Researcher: The target is hemerythrin from Paenibacillus: MSMPCKSQANSEIAPEAELPKLLDRLKQDHAELLQVLMDLENQASQTEREADKNHAMVSLLHLRLWTLGFKEELNRHSEWEERELFPLLNICCQGHNTLSATPTLCDLEKDHELAMNYMDTFLRAVHALKSDSEAMPMKQAASYLTYACRILIKHLEQEEKLIYPLTEQVSTDTSYFSYD

The starting antibody Fv, numbered sequentially along each chain, is: VH: QVQLVQSGAEVKKPGASVKVSCKASGYYIGAYDIHWVRQAPGQGLEWMGTINPKDGKPNYAQKFQGRVSMTRDTSTSTVYMELSSLRYEDTAVYYCARDNSPALIYDTLGAPGYLLYWGQGTLVTVSS VL: QSVLTQPASVSGSPGQSITISCTGTSSDVGGDYAISWYQQHPGKAPKLMIYEDSFRPSGVSSRFSGSKSGNTASLTISGLQAEDEADYYCFSEISSGIFVFGGGTKLTVL

Modeller: Every structure and outcome here is a computed prediction rather than a laboratory measurement.

Researcher: Round one combines VH Y32R and T108A. Y32 hydrogen-bonds to target D39, while T108 grazes target G69 and E72. What's the predicted binding outcome?

Modeller: A large reduction, with no reliable bound structure. Arginine could in principle pair with an aspartate, but may not fit here. Either edit could be responsible.

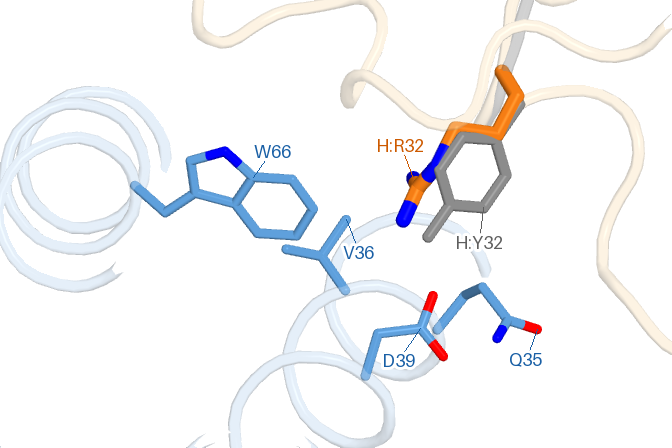
VH Y32R overlaid on the earlier pose near target Q35, D39 and W66, with the old side chain gray, the new orange and target residues blue. In every panel, a dashed line is a polar contact in that particular model; the text counts only contacts that most of the models share.

Researcher: Do VH Y27F and Y28G weaken binding? Y27 brushes target Q35. Y28 rests against target A31 and E32, and its backbone hydrogen-bonds to Q35.

Modeller: Yes, severely in the prediction, and the complex becomes uncertain. Glycine removes the ring's packing and may loosen CDR-H1, though this pair doesn't isolate that effect.

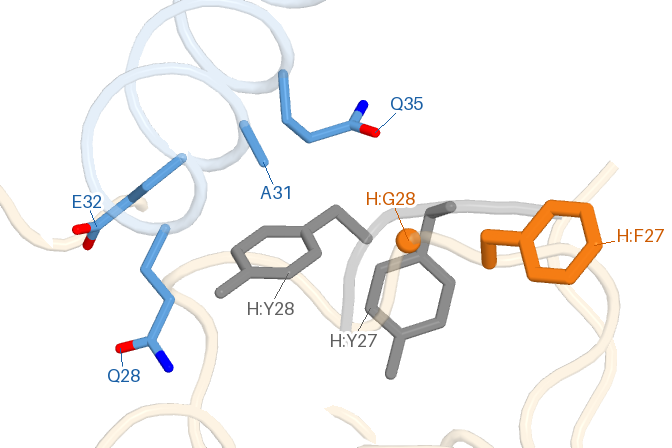
VH Y27F and Y28G overlaid on the earlier pose near target A31, E32 and Q35.

Researcher: Take VH Y32F alone, at the tyrosine bonded to target D39. Is predicted binding stronger or weaker?

Modeller: Much weaker, with no trustworthy placement. Phenylalanine lacks only the hydroxyl, so the hydrogen bond to D39 is probably an anchor.

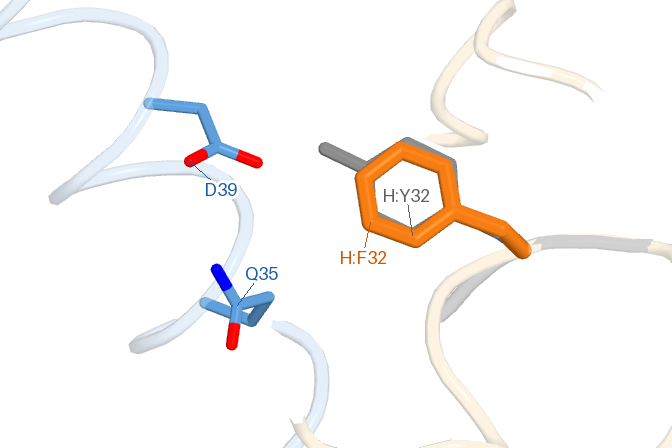
VH Y32F overlaid on the earlier pose near target Q35 and D39.

Researcher: Say what VH Y27F alone does, given that Y27 only skims target Q35.

Modeller: It loosens the predicted interaction greatly. F27 still skims Q35, and VH Y32 gains contact there, but VH K54 loses its salt bridges to target D29 and E32. That loss may explain the drop, though why the hydroxyl affects K54 is unclear.

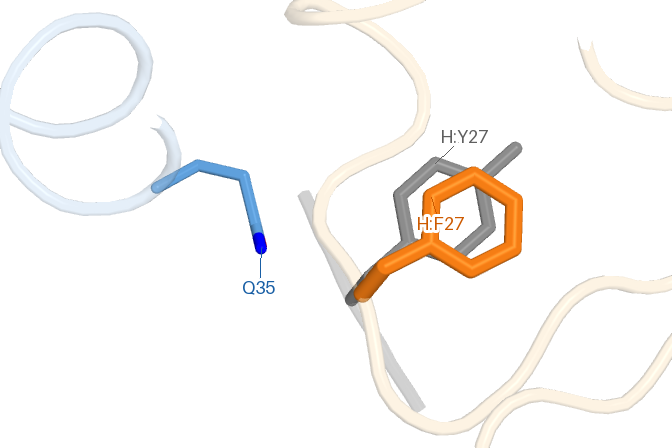
VH Y27F beside target Q35.

Researcher: In CDR-H3, VH L104 nestles against target E32, V36, F70 and E73, and VH I105 against target W66 and G69. What's the outcome of L104K with I105T?

Modeller: A large predicted reduction, leaving no dependable pose. Lysine might reach the glutamates, but both edits bring polar groups to a largely hydrophobic patch, which is probably costly.

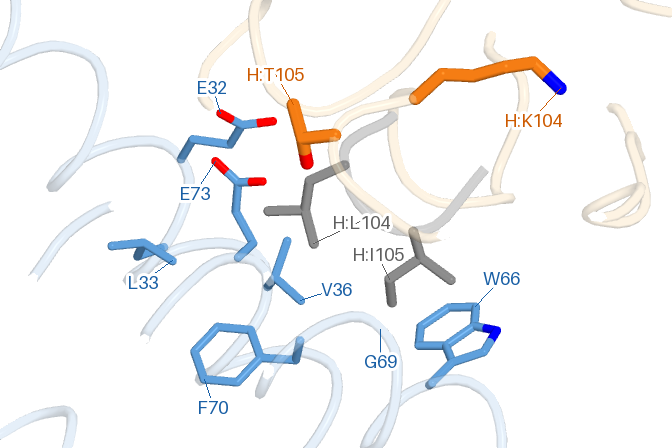
VH L104K and I105T overlaid on the earlier pose near target V36, W66, F70 and E73.

Researcher: Do VH I105H and T108E weaken binding? I105 lies against target W66 and G69, with T108 at the edge of target G69 and E72.

Modeller: Yes, predicted binding falls sharply and the placement is unresolved. Histidine may fit poorly against the helix, or glutamate may repel E72.

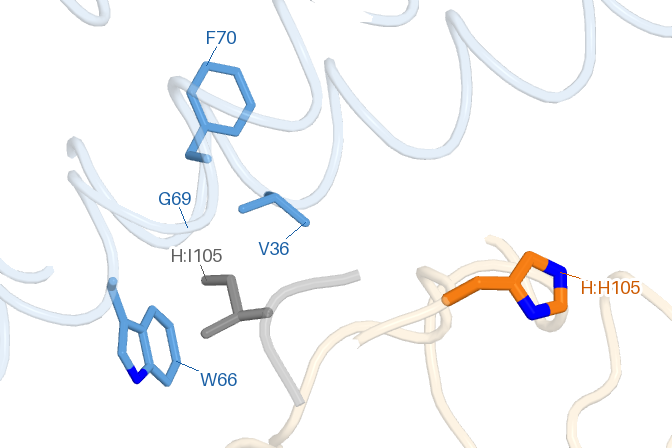
VH I105H overlaid on the earlier pose near target W66, G69 and F70.

Researcher: Consider VH Y28N with G30I. Y28 covers target A31 and E32 and bonds to Q35, while G30 hardly reaches E32. Stronger or weaker?

Modeller: Stronger in the prediction, making this the best design so far. N28 keeps the backbone hydrogen bond, and I30 takes over the packing on A31 and E32. VH K54 also gains packing on target E32, and VH L109 on target W66. The ring seems dispensable when a neighbour covers its patch.

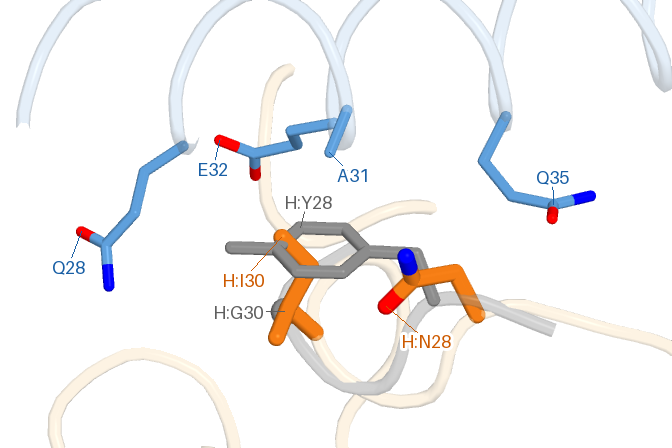
VH Y28N and G30I beside target A31, E32 and Q35.

Researcher: On that design, say what VH Y32I and T108D do. Y32 bonds to target D39, and T108 now sits against target G69.

Modeller: They greatly loosen the predicted interaction, and no convincing complex emerges. Isoleucine cannot supply the hydrogen bond, and aspartate adds negative charge near target E72. Both may contribute.

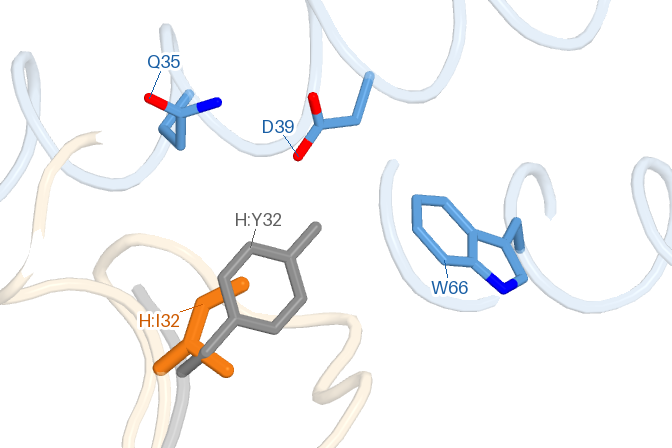
VH Y32I overlaid on the earlier pose near target Q35, D39 and W66.

Researcher: VH L115, in CDR-H3, has no consistent target contact. What's the outcome of L115I?

Modeller: A reduction in predicted binding. I115 makes no steady contact either, but VH T108 shifts from target G69 to E72, and VH L109 trades target W66 for L68 and G69. The different branching may reshape the loop, although these contacts don't clearly explain the loss.

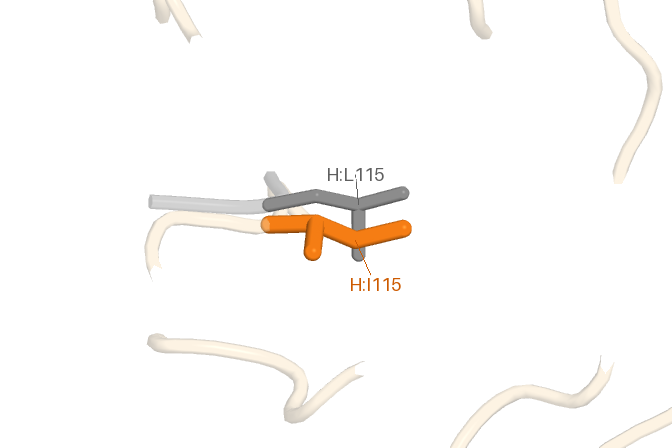
VH L115I, with no target residue close enough to draw.

Researcher: Do VH L104A and T108A weaken binding? L104 meets target E32, V36, F70 and E73, and T108 meets target G69.

Modeller: Yes, they are predicted to. A104 still touches both glutamates and adds a backbone hydrogen bond to E32, but loses V36 and F70. A108 only brushes G69. Both alanines are probably too small to maintain the packing.

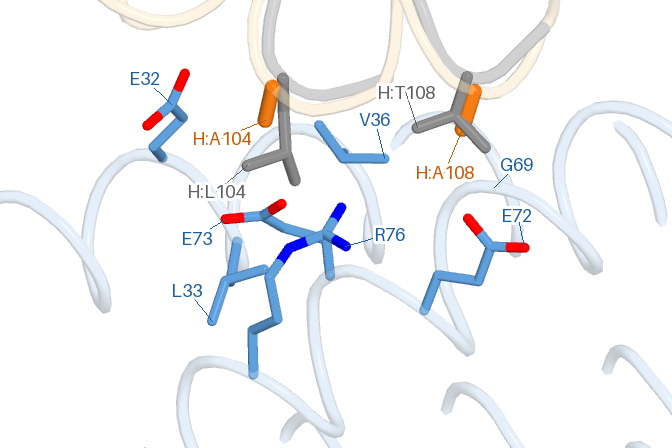
VH L104A and T108A near target E32, V36, G69 and E73.

Researcher: VH D107 has no stable target contact. Is the D107R variant stronger or weaker?

Modeller: Stronger, as modelled, and it becomes the best design so far. R107 forms salt bridges with target E32 and E73. Nearby, VH I105 gains target F70, VH T108 gains E72, and VH L109 trades W66 for G69. Replacing a negative charge with a long, positive side chain likely suits this acidic patch.

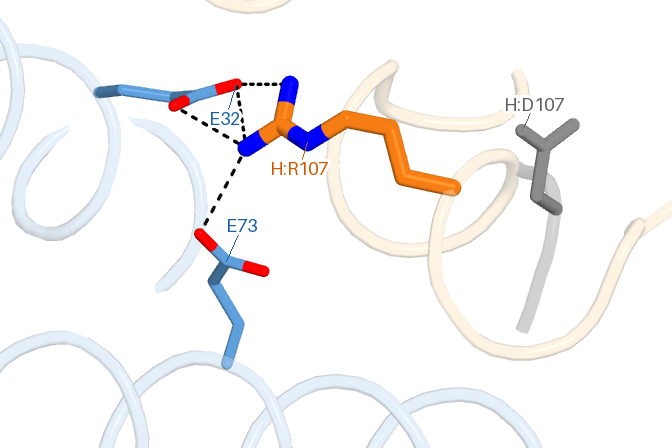
VH D107R beside target E32 and E73.

Researcher: With R107 carried forward, say what VH A31F and L109V do. VH A31 contacts target Q35, and L109 contacts target L65 and G69.

Modeller: The predicted interaction loosens drastically, without a credible pose. Phenylalanine may crowd the helix, or valine may fall short of it.

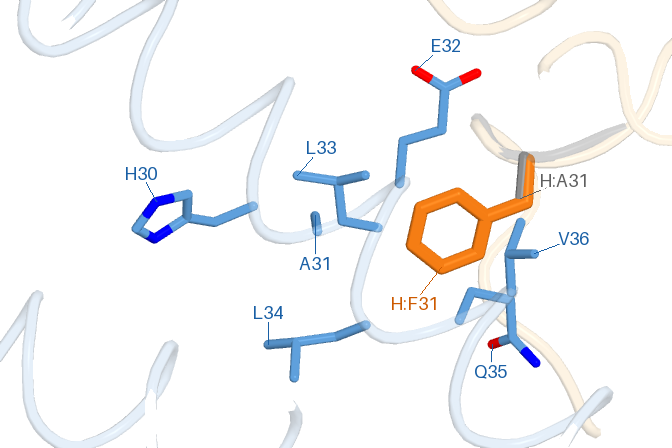
VH A31F overlaid on the earlier pose near target A31, E32 and Q35.

Researcher: What's the outcome of VH S101M with I105V? S101 grazes target W66, and I105 lies against target W66, G69 and F70.

Modeller: A predicted improvement, giving a new best design so far. M101 only lightly touches target L65 and W66, while V105 keeps W66 and G69 but loses F70. New packing appears elsewhere: VH Y32 on target W66, VH L109 on L68 and VH A111 on L65. The loop may settle more snugly, but neither edit can be credited alone.

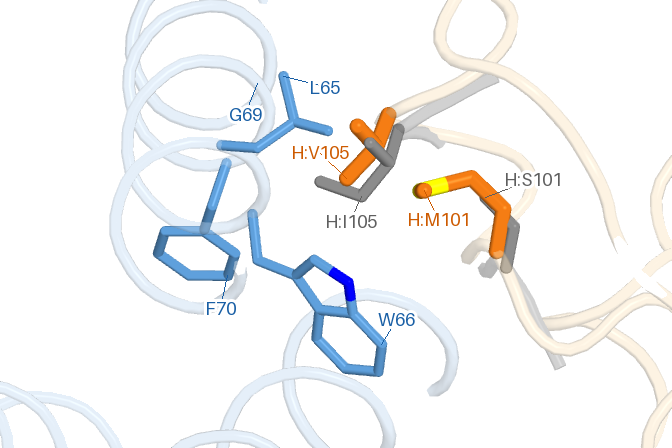
VH S101M and I105V near target L65, W66, G69 and F70.

Researcher: Do VH R107K and VL Y51S weaken binding? R107 bridges target E32 and E73, while the framework residue Y51 packs against and hydrogen-bonds to target H62.

Modeller: No, predicted binding looks about the same, so the best design so far stands. K107 bridges only E73 and sits near the like charge of target R76, and S51 loses H62. Gains elsewhere may compensate: VH M101 packs on target W66, VL F55 reaches target S59, and VL R56 makes a backbone hydrogen bond to target H55.

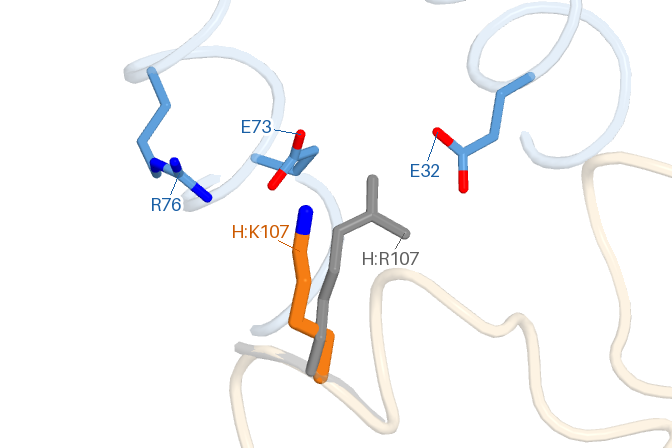
VH R107K near target E32, E73 and R76.

Researcher: Which design is best overall?

Modeller: The one carrying VH Y28N, G30I, S101M, I105V and D107R. Its interface is confidently modelled, and its predicted binding is far better than the start's. Its sequence is: VH: QVQLVQSGAEVKKPGASVKVSCKASGYNIIAYDIHWVRQAPGQGLEWMGTINPKDGKPNYAQKFQGRVSMTRDTSTSTVYMELSSLRYEDTAVYYCARDNMPALVYRTLGAPGYLLYWGQGTLVTVSS VL: QSVLTQPASVSGSPGQSITISCTGTSSDVGGDYAISWYQQHPGKAPKLMIYEDSFRPSGVSSRFSGSKSGNTASLTISGLQAEDEADYYCFSEISSGIFVFGGGTKLTVL

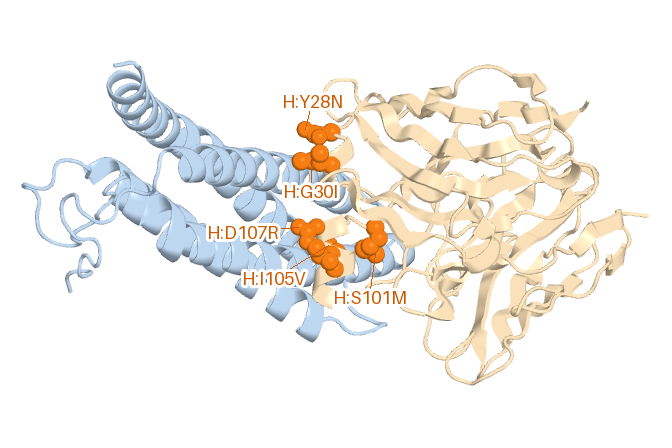
The final complex, with the target pale blue, the binder pale orange and the changed side chains as orange spheres.

Researcher: What does this target want from a binder?

Modeller: The predictions favor hydrophobic packing flanked by partners for the target's acids. For packing, they favor leucine at VH 104 against target V36 and F70, a compact nonpolar residue at VH 105 against W66 and G69, and isoleucine at VH 30 over A31 and E32. For the acids, they favor VH Y32 bonded to D39, VH K54 paired with D29 and E32, and VH R107 spanning E32 and E73. The VL contacts around target H62 may be more negotiable.

Avoid removing the hydroxyls of VH Y27 and Y32, or disturbing VH L115 despite its lack of contact. Paired edits also suggest, less certainly, avoiding polar residues at VH 104 and 105, acids at VH 108, bulk at VH 31, and shorter side chains at VH 104 and 109.